The site to be covered on 50S ribosomal protein L30 from Candidatus Micrarchaeota is a small nonpolar patch surrounded by charges of both signs. A binder has to bury the patch without stranding those charges or pressing like against like. Every structure described here, and every gain, loss or tie, is a computational estimate rather than a measurement.

Target sequence: MKIAVVRIRGIRNISPKIKKTLELLNIERVNNCIVLDDTPQNMGMVKVCKDYVAYGPVSENVLFELLRKRGEKGGRMLREVMENEEIKQAAQKIMHKEKVKDFVDPVFRLHPPRKGYKTIKKPAPEGDLGKREDMDSLLKRMM

Starting minibinder, 86 residues: NVEAFRRFQRTEGGMGERERRRALRALVERLARAGGDAFEGFSRSDLWSAAVLLRAAQKEAKRRGDEELLRMIDELLEILKRLINQ

Predicted structure:
């Protein structure tokens, strides 16, 4: 299963352990997004950062839109050089077991969400932090 | 060939446009000379990256009317399509 992780809180007052973990995940900036497999190692790292990120399952359709709208490889936007069908096939391959790193540079740089975050101080559903079942909705507002 | 490709990827951002074009043409010619072995040793990530690069180069070659470069790129893209879809 593929998990999207979005950095939503900044660096201020962050412990060294959490800061290092965010660096290892490549989500050093607010509104940066990564896509991971739900391995025990990855989920352990995400949980260390649970107070700084929103995370949850991503659908194939939303992954396709992420790749199309924000995906880069080798400094080039995929949408400018690859056809939509090729990008769609990449999303399908990623969802079936291929690695995200094989298709895109590791970080999607997203816009702040339209309508903003609810609050970055509380977990979902009251705020935006932590595990969410509605990651697709959040990601769509940030593309 | 994989080392030449990876070297180009690492260095193209620091090149002027004319220098980048010459280096890109040299890389395409090198790959084209290898034919079916052009992408020997490429990882799956390397193959996808090469497709991204060559599609960008294809658009550029079409816009400029560079038919010889375009023919070499088209041949390489067909090889890549088969390899990526394995």
């Amino acid at each position: 299963m593929k998990i999207a992780v979005v950095r939503i809180r900044g660096i201020r007052n962050i412990s060294p352990k959490i800061k290092k973990t965010l660096e290892l995940l490549n989500i050093e900036r607010v509104n940066n997004c990564i896509v991971l497999d739900d391995t025990p190692q990855n989920m352990g790292m995400v949980k260390v950062c649970k107070d700084y990120v929103a995370y949850g399952p991503v659908s194939e359709n939303v992954l396709f839109e992420l790749l199309r709208k924000r995906g880069e490889k080798g400094g080039r936007m995929l949408r400018e050089v690859m056809e939509n069908e090729e990008i769609k096939q990449a999303a399908q391959k990623i969802m079936h077991k291929e690695k995200v790193k094989d298709f895109v540079d590791p970080v999607f740089r997203l816009h702040p969400p339209r309508k903003g975050y609810k609050t970055i101080k509380k977990p979902a559903p009251e705020g935006d932090l932590g595990k969410r079942e509605d990651m697709d909705s959040l990601l769509k507002r940030m593309m | 060939n994989v080392e030449a490709f990876r070297r180009f990827q690492r260095t193209e951002g620091g090149m002027g446009e004319r220098e980048r074009r010459r280096a890109l043409r040299a890389l395409v010619e090198r790959l084209a000379r290898a034919g079916g072995d052009a992408f020997e040793g490429f990882s799956r990530s390397d193959l996808w990256s090469a497709a991204v690069l060559l599609r960008a180069a294809q658009k550029e070659a079409k816009r400029r009317g560079d038919e010889e470069l375009l023919r070499m790129i088209d041949e390489l893209l067909e090889i890549l399509k088969r390899l990526i879809n394995q």

The target's patch includes L78, V81, M82 and F103, bordered by basic K73, R76 and K93 and acidic E86, E98 and D102. The binder meets it mainly with helix 3. Below, residues belong to the binder unless marked as the target's. Each design is made from the parent, the best design so far, which is replaced only when predicted affinity rises.

## Design 1: E12Q, A51F, N85H

E12 forms a salt bridge with target R76, while A51 grazes target M82 and N85 grazes target Q89 and K93. With all three swapped, predicted affinity is lower. The complex cannot be modelled reliably, so losing the salt bridge is only a plausible cause.

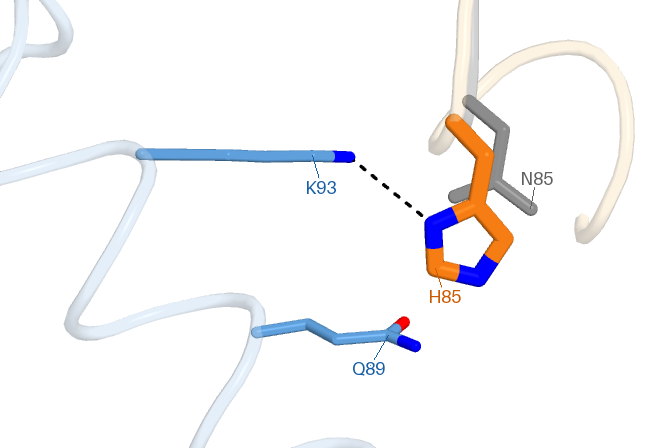
N85H beside target Q89 and K93, with the old side chain gray, the new one orange and target residues blue. In every panel, a dashed line is a polar contact in that particular model; the text goes by what most predictions agree on, which may be fewer bonds.

## Design 2: W48H, S49E

W48 lies against target K73, L78, M82, A90 and F103 and hydrogen-bonds to the F103 backbone; S49 rests on target K73. Predicted affinity is far lower, and no dependable pose emerges. Histidine may be too polar for the patch, or glutamate too large for position 49.

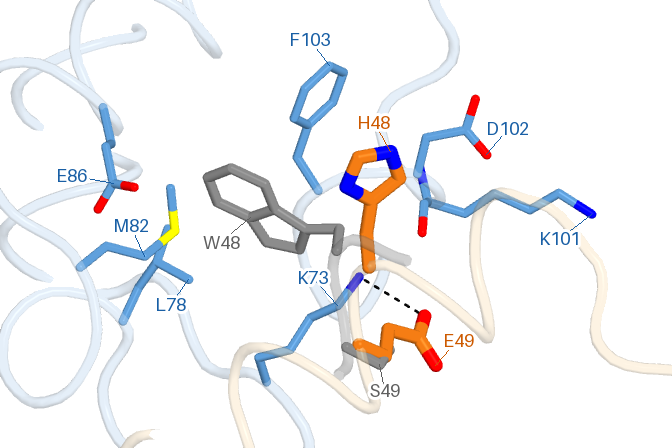
W48H and S49E with target K73, L78, M82 and F103.

## Design 3: S45D, W48F

S45 hydrogen-bonds to target K73 and sits against target D102. It becomes aspartate, while W48 on the patch becomes phenylalanine. The pair gives far lower predicted affinity and an uncertain placement. A carboxylate beside target D102 would probably be repelled, though the two swaps cannot be separated here.

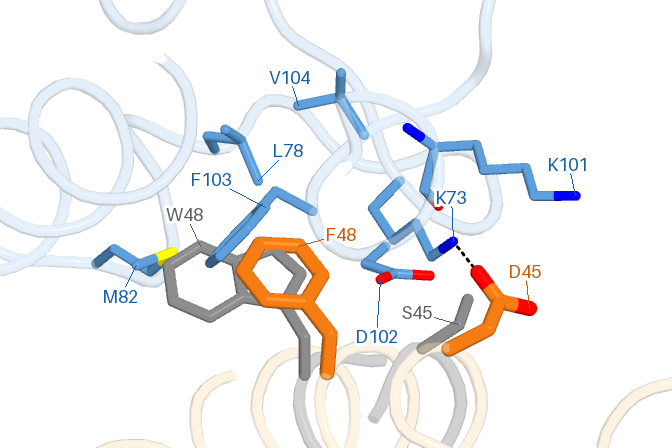
W48F and S45D with target K73, M82, D102 and F103.

## Design 4: V52I, R55F

V52 nestles among target K73, R76, V81 and M82. R55 lies across the last two and pairs with target E86. Predicted affinity comes out lower, with no trustworthy geometry. Phenylalanine cannot replace arginine's salt bridge, and even one extra carbon may crowd position 52.

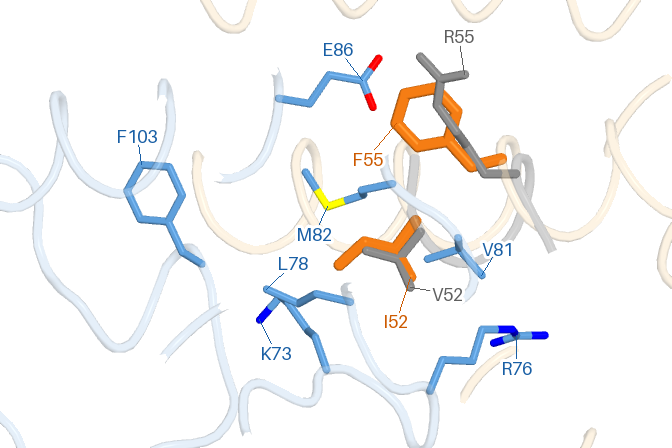
V52I and R55F with target K73, R76, V81, M82 and E86.

## Design 5: D37R, S49G, K59I

D37 is a loop residue with no lasting target contact, S49 leans on target K73, and K59 hydrogen-bonds to the backbone of target E80. Predicted affinity is higher, and this becomes the parent.

I59 now rests on target V81, G49 only brushes target K73, and R55 gains a hydrogen bond to the target's V81 backbone. Less bulk at 49 and a nonpolar contact at 59 may seat helix 3 better, although neither is tested alone.

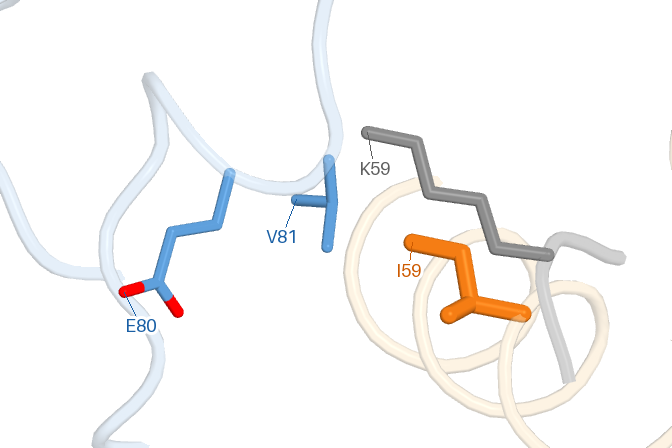
K59I beside target E80 and V81.

## Design 6: R20D, V52W, L53E

All three positions are near target R76: R20 brings a like charge close, L53 skims it, and V52 fits between it and target K73, V81 and M82. The result is far lower predicted affinity, without a credible pose. Relieving charge repulsion should help in principle, but tryptophan probably overfills the valine's space.

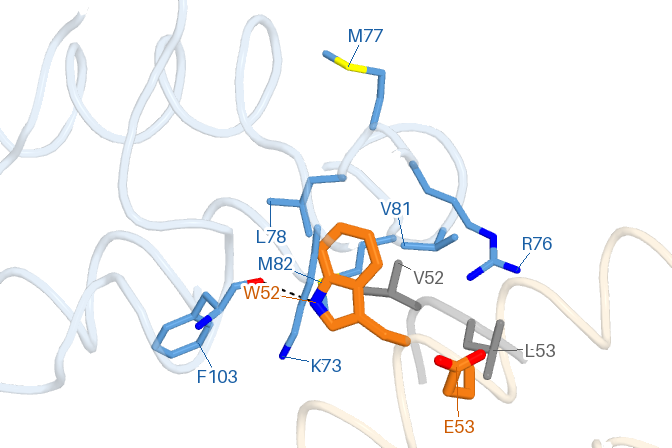
V52W and L53E with target K73, R76, V81 and M82.

## Design 7: Q9E, R21E, G49S

Q9 lightly touches target G74, G49 does the same to target K73, and R21 has no regular partner. Predicted affinity is lower. Neither glutamate holds a contact, the restored serine only grazes target K73, and R55 loses its hydrogen bond to target V81. That bond arrives and leaves with G49, suggesting that glycine helps the helix settle.

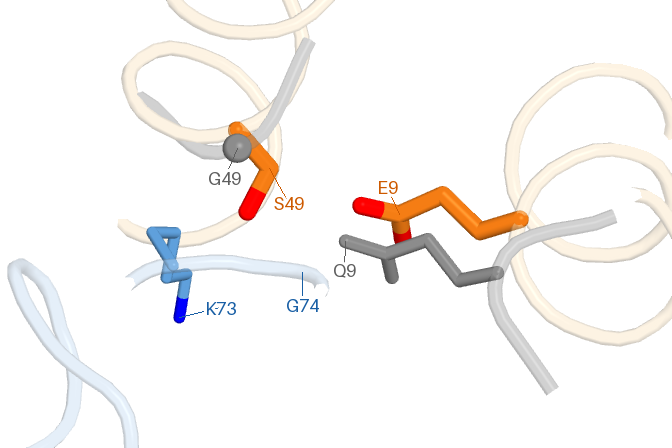
G49S and Q9E with target K73 and G74.

## Design 8: W48I, G49D, A56E

Along helix 3, W48 covers the patch, G49 is next to target K73, and A56 rests on target R76. These swaps leave predicted affinity far lower and the binding mode unresolved. The acids look complementary to the target's basic loop, but may lack room or be costly to strip of water. The isoleucine's own effect cannot be read from this design.

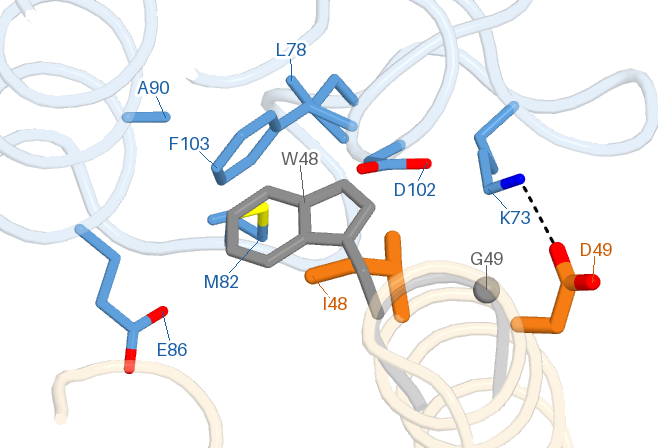
W48I and G49D with target K73, L78, M82 and F103.

## Design 9: E12S, R44M, I84L

E12 pairs with target R76, R44 sits near the like charge of target K93, and I84 just reaches that lysine. Predicted affinity ends up lower.

M44 meets target F103 and the L84 backbone hydrogen-bonds to target K93, but S12 holds no contact. S45 also loses its hydrogen bond to target K73, W48 stops packing against that lysine, and R20 is no longer near target R76. Without the salt bridge, the binder seems to loosen from the target's basic loop.

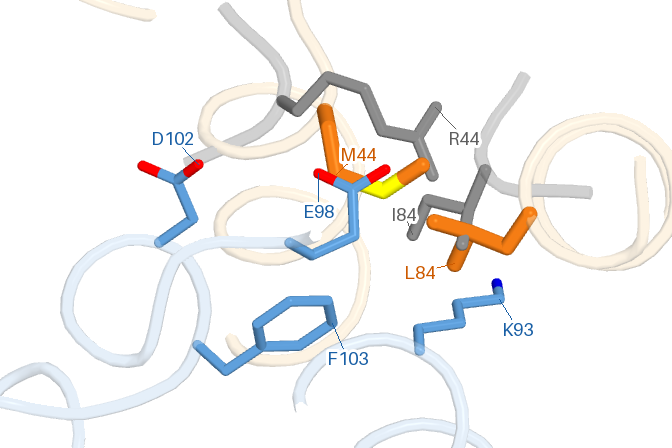
R44M and I84L with target K93, E98, D102 and F103.

## Design 10: Q9M, W48F

Q9 only skims target G74, whereas W48 has broad packing and its hydrogen bond to target F103. Swapping both gives higher predicted affinity and a new parent.

M9 lies against target G74, and F48 keeps only target M82 and F103. V52 no longer packs against target M82, nor A56 against target R76. The methionine may help, but this thinner set of contacts does not readily explain the gain. Phenylalanine is evidently tolerated, which points to S45D as the trouble in design 3.

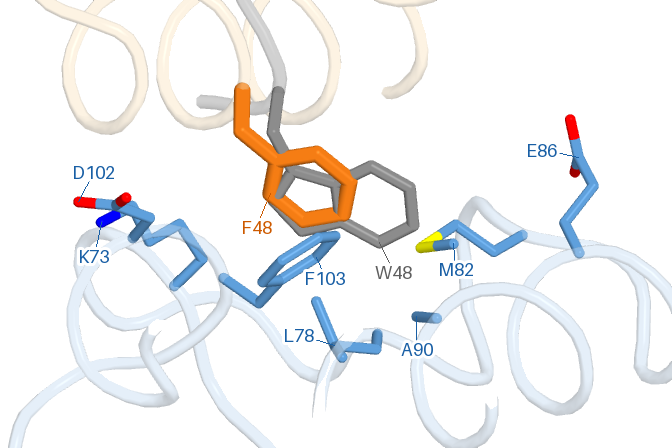
W48F with target K73, L78, M82, A90 and F103.

## Design 11: R44D, V52D, R55L

R44 pairs with target E98 and lies on target D102, near target K93. V52 contacts target K73, R76 and V81, and R55 contacts target V81 and E86. Predicted affinity is far lower, and the pose is undetermined. The likely costs are the loss of both arginines' salt bridges, an acid facing acids, and a charge buried in valine's place.

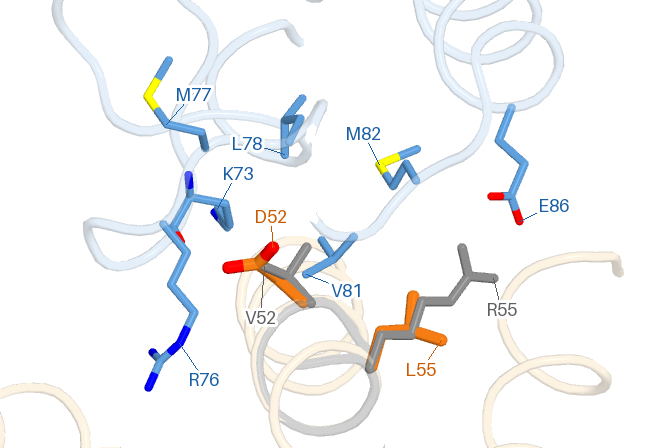
R55L and V52D, laid onto the parent's pose, with target K73, R76, V81 and E86.

## Design 12: E12F, S45D, G49S

These swaps replace E12, the partner of target R76; S45, between target K73 and D102; and G49, at the edge of target K73. Far lower predicted affinity follows, with no reliable complex. Each position has already changed in a design that lost ground, and the repeat of S45D fits repulsion from target D102.

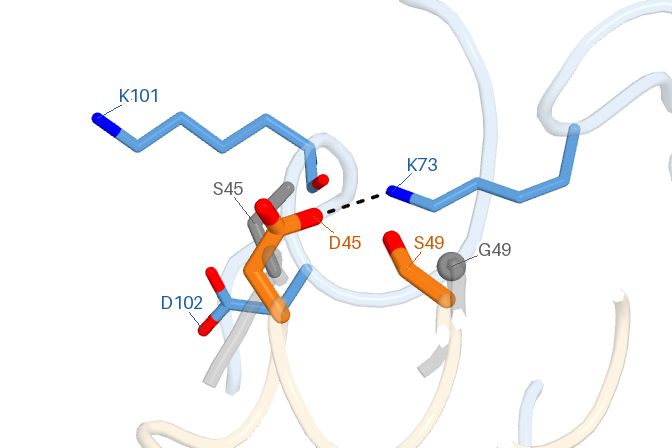
S45D and G49S with target K73, K101 and D102.

## Design 13: V52M, R55N

V52 and R55 share target V81, with V52 also against the basic loop and R55 paired to target E86. Predicted affinity is far lower, and the binder cannot be placed with confidence. Asparagine is short and neutral, so it probably supplies neither arginine's packing nor its ion pair, and methionine may be too long for position 52.

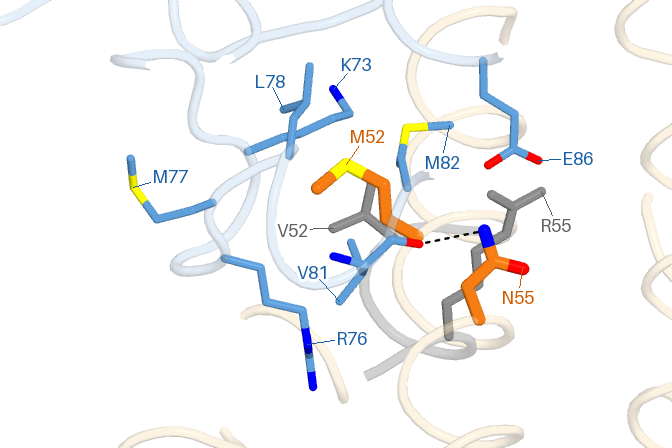
V52M and R55N with target K73, R76, V81 and E86.

## Design 14: R18E, A51F, E75A

In the parent, none of R18 in helix 2, A51 in helix 3 or E75 in helix 4 keeps a target contact. Predicted affinity is higher, so all three swaps carry forward.

Only F51 reaches the target, laying its ring on M82 there. Aromatic rings suit methionine's polarizable side chain, making this the likeliest contributor. The same swap appears in design 1, where its companions or the different parent may have masked a benefit.

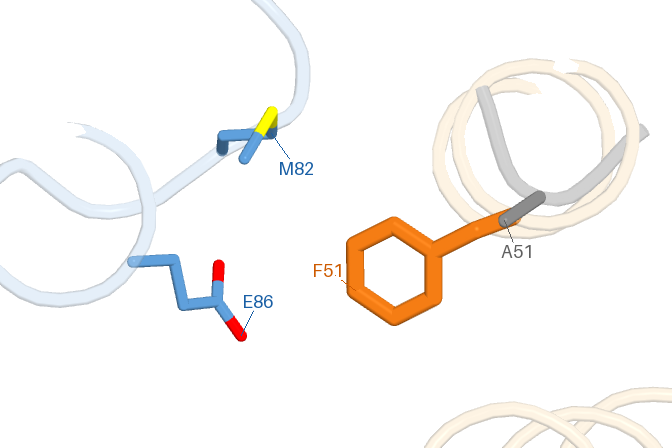
A51F beside target M82 and E86.

## Design 15: A26E, G36E, G41E

Glutamates replace A26 in helix 2 and two loop glycines, none of which engages the target. Predicted affinity is about unchanged, and the parent stays. The new side chains find no partners either and presumably face solvent.

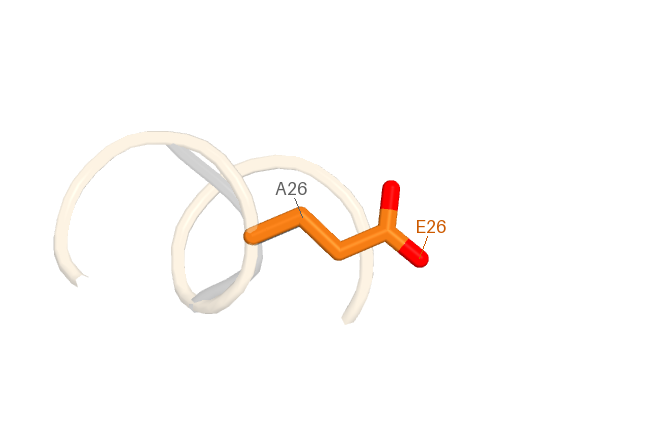
A26E, with no target residue near enough to draw.

## Design 16: E12Q, I84Q

Glutamine replaces both E12, paired with target R76, and I84, which grazes target K93. Predicted affinity turns out far lower.

Q12 merely brushes target G74, and Q84 has no stable contact. N85 loses a hydrogen bond to target K93, R44 is no longer close to that lysine, and A56 regains target R76. Glutamine keeps glutamate's shape, so charge probably matters at 12, though the change in helix 4 may share the cost.

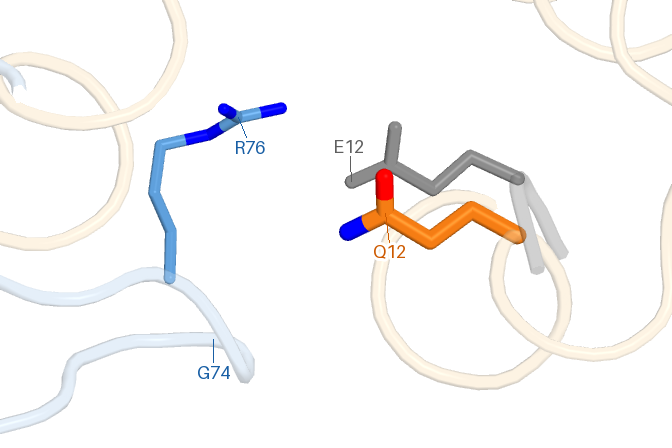
E12Q beside target G74 and R76.

## Design 17: M9E, F48W

M9 now lightly touches target G74 and R76, and F48 sits on target M82 and F103. With glutamate at 9 and tryptophan back at 48, predicted affinity is lower.

W48 recovers target K73, A90 and the backbone hydrogen bond. Around it, V52 trades target V81 for L78, F51 gains target E86, and R55 gains target M82. The larger ring may shift helix 3 unfavorably despite the added contacts, or E9, also present in design 7, may be responsible.

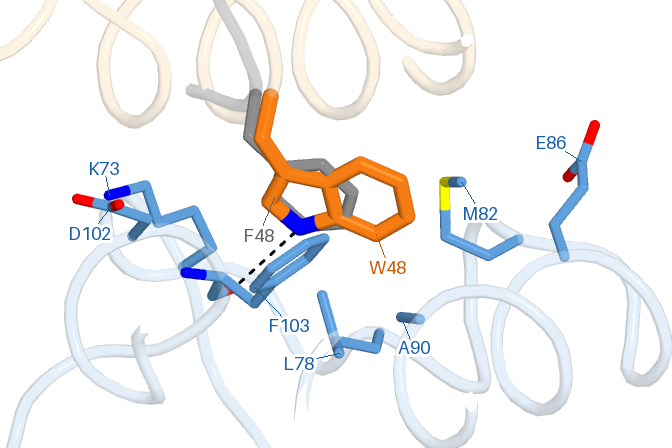
F48W with target K73, M82, A90 and F103.

## Design 18: N1P, F48I

N1, at the chain's start, has no regular target contact, while F48 lies on target M82 and F103. Predicted affinity is higher, and both swaps are kept.

P1 remains unengaged, and I48 fits against target D102 and F103, so the compact isoleucine is the more likely cause. Its acceptance here suggests that the acids were the burden in design 8.

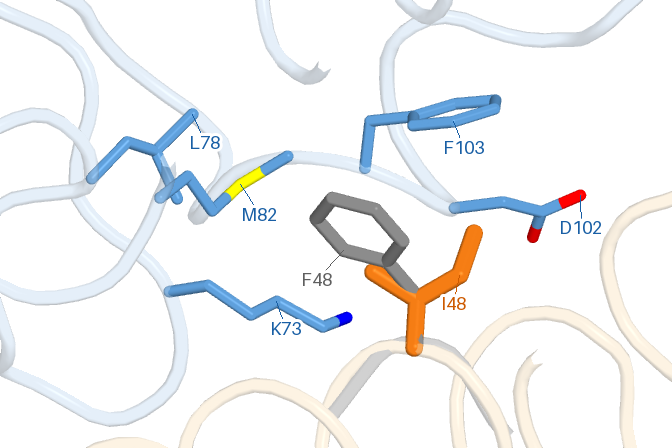
F48I with target M82, D102 and F103.

## What this target wants from a binder

Design 18 is the best overall, with far higher predicted affinity than the start and a confidently modelled interface. It carries N1P, Q9M, R18E, D37R, W48I, S49G, A51F, K59I and E75A.

Final sequence: PVEAFRRFMRTEGGMGEEERRRALRALVERLARAGGRAFEGFSRSDLIGAFVLLRAAQIEAKRRGDEELLRMIDALLEILKRLINQ

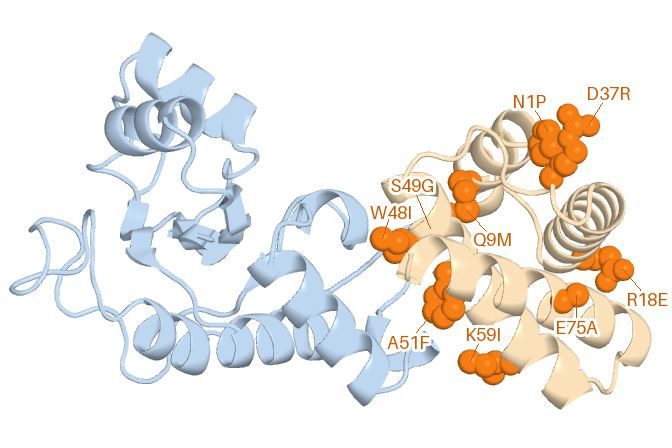
The whole final complex, with the target pale blue, the binder pale orange and side chains that differ from the start as orange spheres.

The predictions favor a modestly sized nonpolar center on helix 3: isoleucine at 48 against target D102 and F103, and valine at 52 among target K73, R76 and V81, with glycine leaving room at 49. M9, F51 and I59 each arrive with a predicted gain, but none is among the final design's main contacts.

Around that center, they favor keeping the polar pairings: E12 with target R76, R44 with target E98, and R55 with target E86 and the V81 backbone. Small, neutral S45 hydrogen-bonds to target K73, and N85 to target K93. The like charges of R20 near target R76 and R44 near target K93 are tolerated.

Because the swaps always come in groups, each preference is an inference. On that footing, the predictions argue against removing the charge at 12 or 55, enlarging or charging position 52, and putting an acid at 45 or 49, even with the target's K73 close by.